Engineer: A phenylalanine sits just past a pair of glycines in a long loop of our target, a four helix bundle protein from Oscillatoriales. The binder is an antibody Fv.

Target: IILKGRGARDEGLLILPLYYFGGFMETFEDLKVWQKSMLVAKSVYELTQQFPQRHHYTLGQQLERASISVPSNIAEGYGRNTTADYIRFLSIARGSVNEIITQLMLTEMMGINKVDLKPLIEQCYEVRRMLNSMISTLERKIR

Starting design: VH: QVQLKQSDAELVKPGASVKISCKASGYTIDDHALHWVKQKPEQGLDWIGYIIPVLGMTKYNEKFKDKVTLTADKSSSTASMHLNSLTSEDSAVYFCKRRDEDGHYWGQGTTLTVSS VL: DILMTQSHKFMSTSVGDRVSITCKASQDIGFRLAWYQQKPGRSPKVLIYSASIRYTGVPDRFTGSGSGTDFTLTISNVQSEDLTDYFCQQPKTSPTTFGVGTKLELK

Here is the predicted structure of the unmutated complex.
Amino acid sequence: IILKGRGARDEGLLILPLYYFGGFMETFEDLKVWQKSMLVAKSVYELTQQFPQRHHYTLGQQLERASISVPSNIAEGYGRNTTADYIRFLSIARGSVNEIITQLMLTEMMGINKVDLKPLIEQCYEVRRMLNSMISTLERKIR
Amino acid sequence: QVQLKQSDAELVKPGASVKISCKASGYTIDDHALHWVKQKPEQGLDWIGYIIPVLGMTKYNEKFKDKVTLTADKSSSTASMHLNSLTSEDSAVYFCKRRDEDGHYWGQGTTLTVSS
Amino acid sequence: DILMTQSHKFMSTSVGDRVSITCKASQDIGFRLAWYQQKPGRSPKVLIYSASIRYTGVPDRFTGSGSGTDFTLTISNVQSEDLTDYFCQQPKTSPTTFGVGTKLELK
């Protein structure tokens, strides 16, 4: 979505707080995708607490890092000055979602998990769908 | 249809506490941040804070941090604002408000009168 | 906190007139300024966001202008239903803050 008139950046791009026009308050905490990614990170943390010690320092730590990266990059992109930067950070977040999905599949293949991972994987797919939709919308607006 | 129905007007004495409720229908209360706003006659609006029920997170305007507590109950689809140690300065209309990609949804307002 | 100042609490006008309501921010907020209308006993209704963009369904007699610290809401061809309260809001910096409002009254 492109605002008419002069914006903060002259490269034809304005800061787009979310999908909103007429937003009540500019904050990344109101973003559904950020909220959902925070839940994914919490679920990953709960899962890795169940890992045997020999897996915690490898797969567990990688899962935790990837899961923290998702909401972190969403928030970082939201704070950037251009739509192109916003897209870049959302794309990094999407990449981290794919890392989590891969690492959860590895967890299943290795038989590490004691609980069914399908709900957590579905949470990841939901976040990825939201990121894809946001990125697509923003890309259409920059040309 | 998305609707926010607030509790009825309250008349309370100084020093008391009150709970103003905001019941959501047409959506799951966990799905959206819910903001609270205070309006005094001729003094305009003050943003109080928000609650993000799905995360259990709250954020308060520093001005209200010691006055207000925000909670939400998913089973009843109700958000609540608790105001403590009431004084006449707390007499106001209070609104709950949901933000959405498609629009802004406000409750009808709850009038609080603090009078001896 | 960013202070939002509306210098006139009341303004008198007639149906058919053009009126301009001003709002000043205590620091540079760029274009991040919203205008609201509020009728007695009702919740606020957004009219303008990003200083100049009309919200869906808002008549084009309402126009917003300005950037930085000085902003104006202009109502051309004032209608009787426009004789109510108007206030500005900066959504840019937490806590979001509002002007105290300007009430348009019949002259």

How do they meet?

Analyst: That residue, Phe24, lies between the two variable domains, while VH CDR-H2 rests against the target helix bearing Trp34, Gln35, Met38 and Leu39. Binder residues carry a VH or VL label and all others are the target's, numbered sequentially along each chain. Every structure and outcome here is computed, with no measurement behind it.

Engineer: What comes of phenylalanine in place of VH Leu55, in CDR-H2, with glutamine in place of framework VL Tyr49?

Analyst: The pair is predicted to bind worse than the starting design, which remains the incumbent. The phenylalanine keeps the leucine's helix contacts except Met38. The glutamine gives up the tyrosine's contact with Phe21 and Gly22 and only grazes Leu18. The pose shifts, and either change could be responsible.

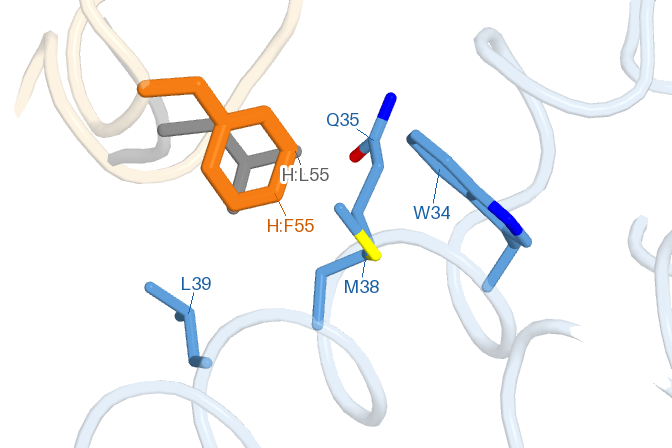
Phenylalanine in place of VH Leu55 near Trp34, Gln35, Met38 and Leu39, with the old side chain gray, the new one orange and target residues blue. These views use one predicted model apiece and draw its polar contacts as dashes; the text goes by what most predictions agree on, which may be fewer bonds.

Engineer: And methionine in place of VL Phe31 and asparagine in place of VL Arg32, both in CDR-L1, plus lysine in place of VL Tyr49?

Analyst: That is predicted to bind far worse, so the incumbent stays. VL position 31 has no steady contact either way. The neutral asparagine loses the arginine's salt bridge to Glu26, and the lysine touches Phe24 instead of Phe21 and Gly22 in a shifted pose. Losing a charge pair and an aromatic contact together may explain it.

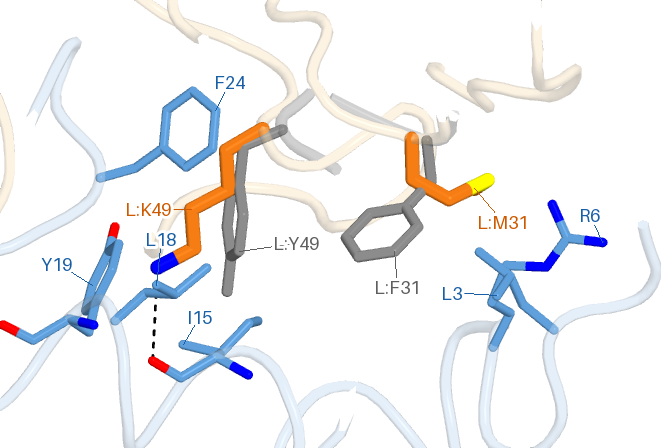
Lysine in place of VL Tyr49 and methionine in place of VL Phe31, with Leu18, Tyr19 and Phe24 and the old binder overlaid on the new pose.

Engineer: What about tyrosine in place of VL Pro91, in CDR-L3?

Analyst: It is predicted to bind better and becomes the incumbent. The proline made a backbone hydrogen bond with Glu26, whereas the tyrosine lies against both Phe24 and Glu26. The pose moves: Phe24 leaves VH Val37 and VH Trp47, and Glu26 gains salt bridges to VH Lys97 and VH Arg99. The ring probably helps seat the loop in this new arrangement.

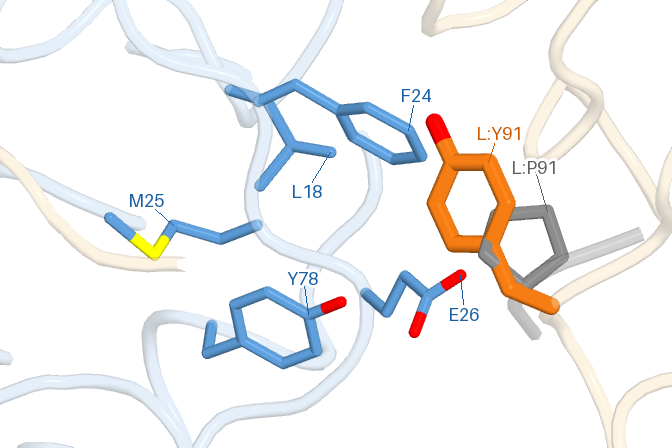
Tyrosine in place of VL Pro91 near Phe24, Met25 and Glu26, with the old binder overlaid on the new pose.

Engineer: Suppose we put leucine in place of VH Ile52, proline in place of VH Arg99 and tryptophan in place of VL Phe31.

Analyst: The design is predicted to bind about the same, and the incumbent holds. In CDR-H2, the leucine keeps the Gln35 contact. In CDR-H3, the proline touches Glu26 and Asp30 but lacks the arginine's salt bridge. The tryptophan trades Leu16 for glancing contacts elsewhere. As the pose shifts, VH His104 gains a hydrogen bond to Glu26, perhaps offsetting the lost bridge.

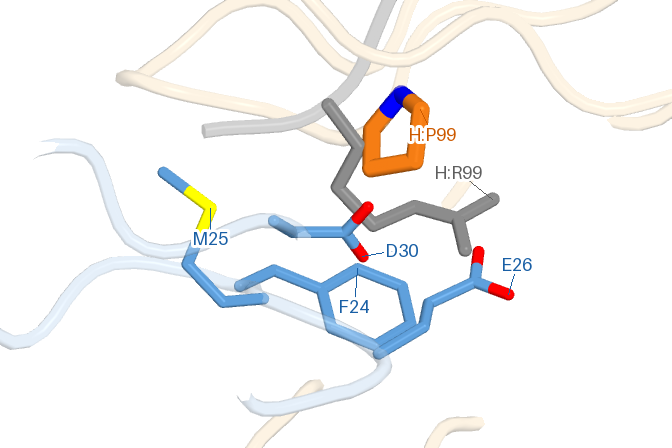
Proline in place of VH Arg99, with Phe24, Met25, Glu26 and Asp30.

Engineer: How about isoleucine in place of VH Leu55, phenylalanine in place of VL Tyr55 in CDR-L2, and isoleucine in place of VL Tyr91?

Analyst: Together they are predicted to bind far worse, and none is kept. VH Ile55 holds Met38 and Leu39 but lets go of Trp34 and Gln35. VL Phe55 still meets Phe24, but VL Ile91 reaches only Glu26, and VL Val46 also loses Phe24. Thinner cover around Phe24 is a plausible cause, though this round isolates nothing.

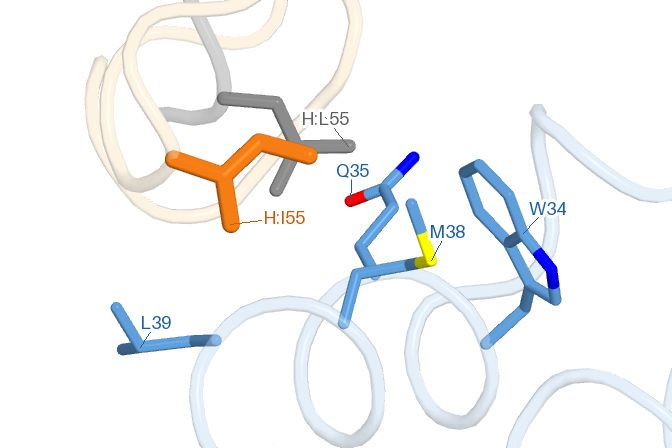
Isoleucine in place of VH Leu55, with Trp34, Gln35, Met38 and Leu39.

Engineer: In CDR-H3, what about valine in place of VH Arg99 and threonine in place of VH His104?

Analyst: This pair is predicted to bind better, making it the incumbent. The valine gives up the Glu26 salt bridge and sits against Met25 and Asp30. The threonine hydrogen bonds to the backbone of Phe24, a residue the histidine simply leaned on. VH Glu101 also gains backbone bonds with Gly22 and Gly23. The smaller side chains may together let CDR-H3 approach the backbone that those glycines leave exposed.

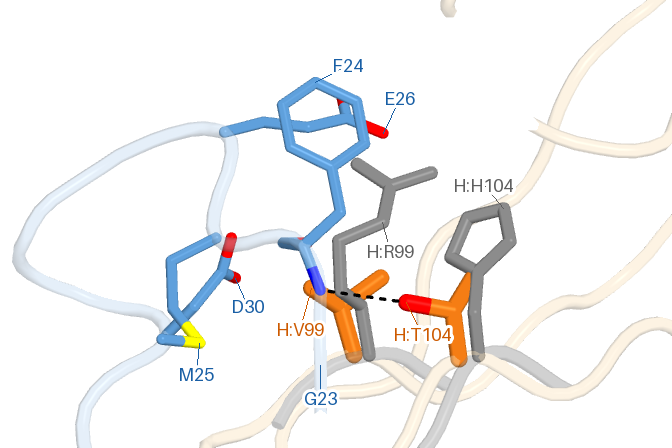
Valine in place of VH Arg99 and threonine in place of VH His104, with Gly23, Phe24, Met25, Glu26 and Asp30.

Engineer: And serine in place of VH Ala33, in CDR-H1?

Analyst: It is predicted to bind much as before, so the alanine stays. The hydroxyl bonds to Asp30, which the alanine only brushed. But VH His32 loses Lys32 and VH Met57 loses Trp34, so gains and losses may cancel.

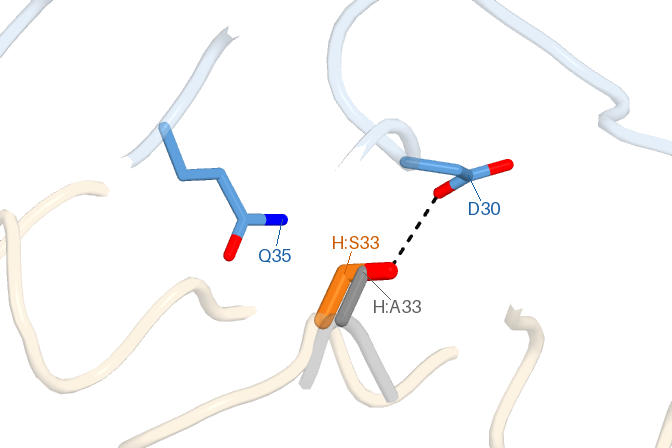
Serine in place of VH Ala33, with Asp30 and Gln35.

Engineer: What do isoleucine in place of VH Val54 and methionine in place of VH Leu55 do in CDR-H2?

Analyst: They are predicted to bind about equally well, leaving the incumbent unchanged. The isoleucine meets Leu39 as the valine did, and the methionine keeps Trp34, Gln35 and Met38 while losing Leu39. This largely nonpolar helix face seems to tolerate some exchange of hydrophobic side chains.

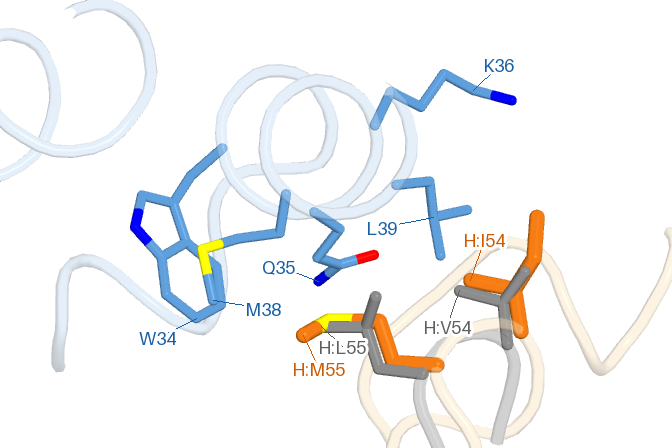
Methionine in place of VH Leu55 and isoleucine in place of VH Val54, with Trp34, Gln35, Met38 and Leu39.

Engineer: What happens with lysine in place of VH His35, in CDR-H1?

Analyst: Predicted binding is level, and the histidine stays. Its hydrogen bond to Asp30 gives way to salt bridges with Glu26 and Asp30, but VH Ile52 loses Glu29 and VH Leu55 loses Trp34. Those losses, or the cost of stripping water from a charge, could absorb the benefit.

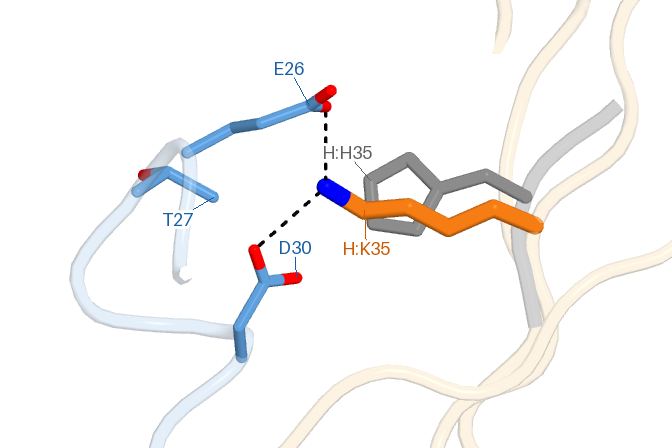
Lysine in place of VH His35, with Glu26, Thr27 and Asp30.

Engineer: Take glutamine in place of VH Val54, serine in place of VH Met57 and isoleucine in place of VH Thr104.

Analyst: That set is predicted to bind worse and is dropped. The glutamine keeps Leu39 and adds a hydrogen bond to Gln35, but the short serine loses Trp34. The isoleucine touches Phe24 without a hydroxyl to bond to its backbone, and VH Glu101 loses its bonds to Gly22 and Gly23. Reduced helix cover and a looser hold on the loop could both contribute.

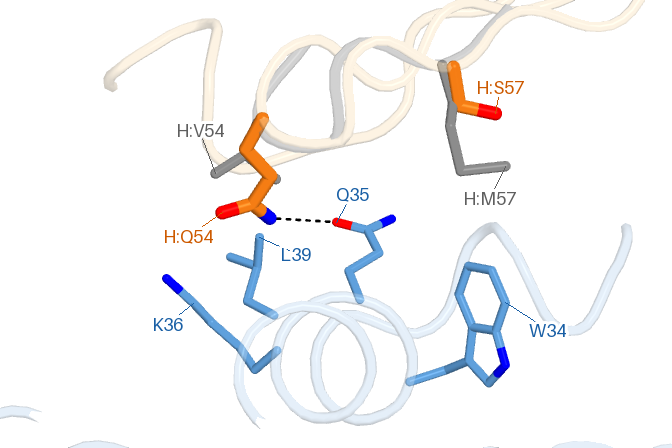
Glutamine in place of VH Val54 and serine in place of VH Met57, with Trp34, Gln35 and Leu39.

Engineer: In CDR-L2, how about methionine in place of VL Ser50 and proline in place of VL Ile53?

Analyst: The result is predicted to bind comparably, so the incumbent stands. The methionine swaps a hydrogen bond to the Leu18 backbone for contact with Pro17 and Tyr19. The proline keeps Pro17 but loses Tyr19, so the methionine appears to cover for it.

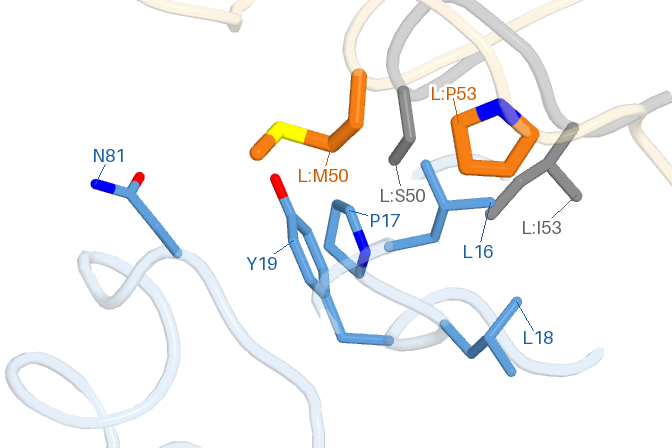
Proline in place of VL Ile53 and methionine in place of VL Ser50, with Pro17, Leu18 and Tyr19.

Engineer: And isoleucine in place of VH Leu55, proline in place of VH Gly103 and glutamine in place of VH Thr104?

Analyst: These are predicted to bind about the same and are not carried forward. The isoleucine loses only Met38, and the proline loses the glycine's faint touch on the loop. The glutamine rests against Phe24 and bonds to Glu26. VH Glu101 loses its backbone bonds to Gly22 and Gly23, while VL Phe31 gains Tyr19 and Phe21. Those backbone bonds therefore look replaceable.

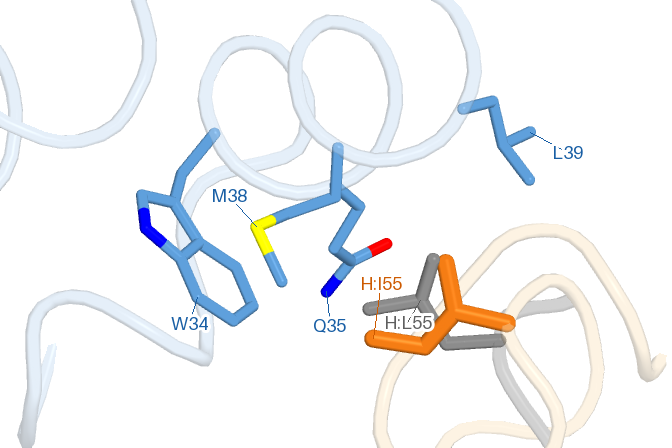
Isoleucine in place of VH Leu55, shown against Trp34, Gln35, Met38 and Leu39.

Engineer: What about glycine in place of VH His32 with serine in place of VH Ala33?

Analyst: The combination is predicted to bind better and takes over as incumbent. The glycine only skims Lys32, which the histidine rested against, and the serine again bonds to Asp30. Since the serine alone made no difference, the glycine seems to matter, by itself or with it. Less bulk or a freer backbone might help, but the contacts do not show why.

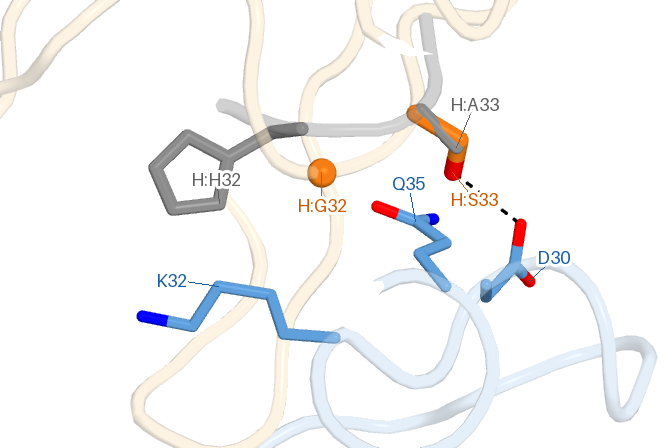
Serine in place of VH Ala33 and glycine in place of VH His32, with Asp30, Lys32 and Gln35.

Engineer: And threonine in place of VL Ser52, in CDR-L2?

Analyst: Predicted binding is essentially unchanged, and the serine stays. It only grazes Pro17, and the threonine has no steady contact, as suits a position at the rim.

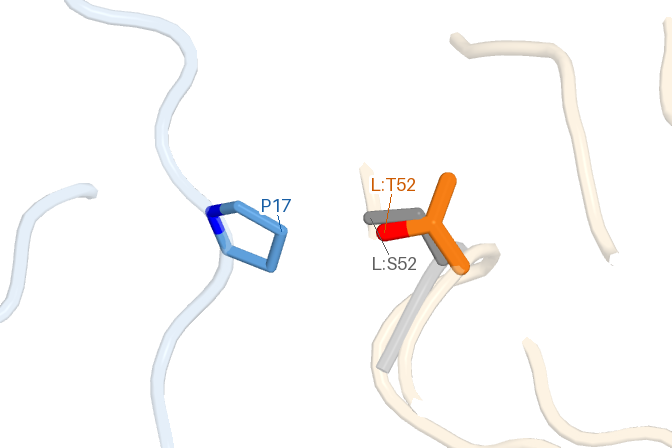
Threonine in place of VL Ser52, with Pro17.

Engineer: What of glutamate in place of VH Val54, asparagine in place of VH Gly56 and aspartate in place of VH Glu101?

Analyst: The trio is predicted to bind better and becomes the incumbent. Where the valine made only light contact, the glutamate lies against Leu39 and forms a salt bridge with Lys36. VH position 56 has no steady contact either way. The shorter aspartate keeps Phe21 and Met25 but gives up Gly23, Leu31 and Lys32. The new charge pair is an appealing explanation, but no variant isolates it.

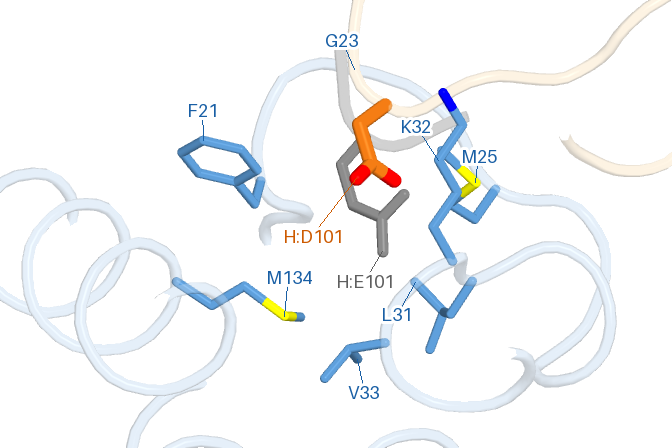
Aspartate in place of VH Glu101, with Phe21, Gly23, Met25, Leu31 and Lys32.

Engineer: And serine in place of VL Tyr91?

Analyst: It is predicted to bind worse, so the tyrosine stays. The serine keeps Glu26 and gains hydrogen bonds involving Met25 and Tyr78, but loses Tyr20 and Phe24. The pose shifts, and VL Ala34 loses Phe24 too. Polar bonds apparently cannot replace the ring's contact with these aromatic neighbours.

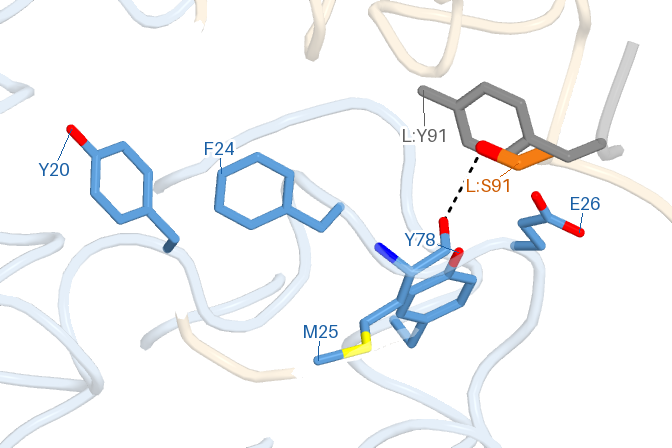
Serine in place of VL Tyr91, with Tyr20, Phe24, Met25, Glu26 and Tyr78.

Engineer: Which design is best overall?

Analyst: The incumbent, with VL Tyr91 and VH Gly32, Ser33, Glu54, Asn56, Val99, Asp101 and Thr104. It is predicted to bind far better than the start, with a confidently modelled interface.

Final design: VH: QVQLKQSDAELVKPGASVKISCKASGYTIDDGSLHWVKQKPEQGLDWIGYIIPELNMTKYNEKFKDKVTLTADKSSSTASMHLNSLTSEDSAVYFCKRVDDDGTYWGQGTTLTVSS VL: DILMTQSHKFMSTSVGDRVSITCKASQDIGFRLAWYQQKPGRSPKVLIYSASIRYTGVPDRFTGSGSGTDFTLTISNVQSEDLTDYFCQQYKTSPTTFGVGTKLELK

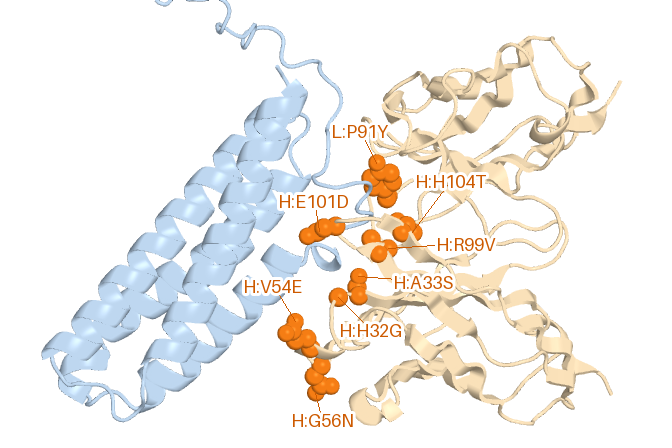
The whole final complex, with the target pale blue, the binder pale orange and side chains that differ from the start as orange spheres.

Engineer: So what does this target want from a binder?

Analyst: The predictions favor enclosing Phe24 with aromatic and small nonpolar side chains. VL Tyr91 has the clearest support, alongside VL Ala34, Val46, Tyr49 and Tyr55. They favor compact residues at VH 99 and 104, as a pair, and hydrophobic cover for the Trp34 helix from VH Ile52, Leu55 and Met57.

Around that core, the preferred model matches charges: VH Lys97 with Glu26, VH Lys59 with Glu29, VH Asp31 and Asp100 with Lys32, and VH Glu54 with Lys36. Asp30 takes hydrogen bonds from VH His35 and from VH Ser33, whose gain appears only beside VH Gly32.

The predictions argue against giving up the ring at VL 91 and, less certainly because other changes came along, against replacing VL Tyr49, VL Arg32 or VH Met57 with polar side chains that lose their contacts. An added hydrogen bond or salt bridge may bring no predicted gain when neighbouring contacts are lost with it.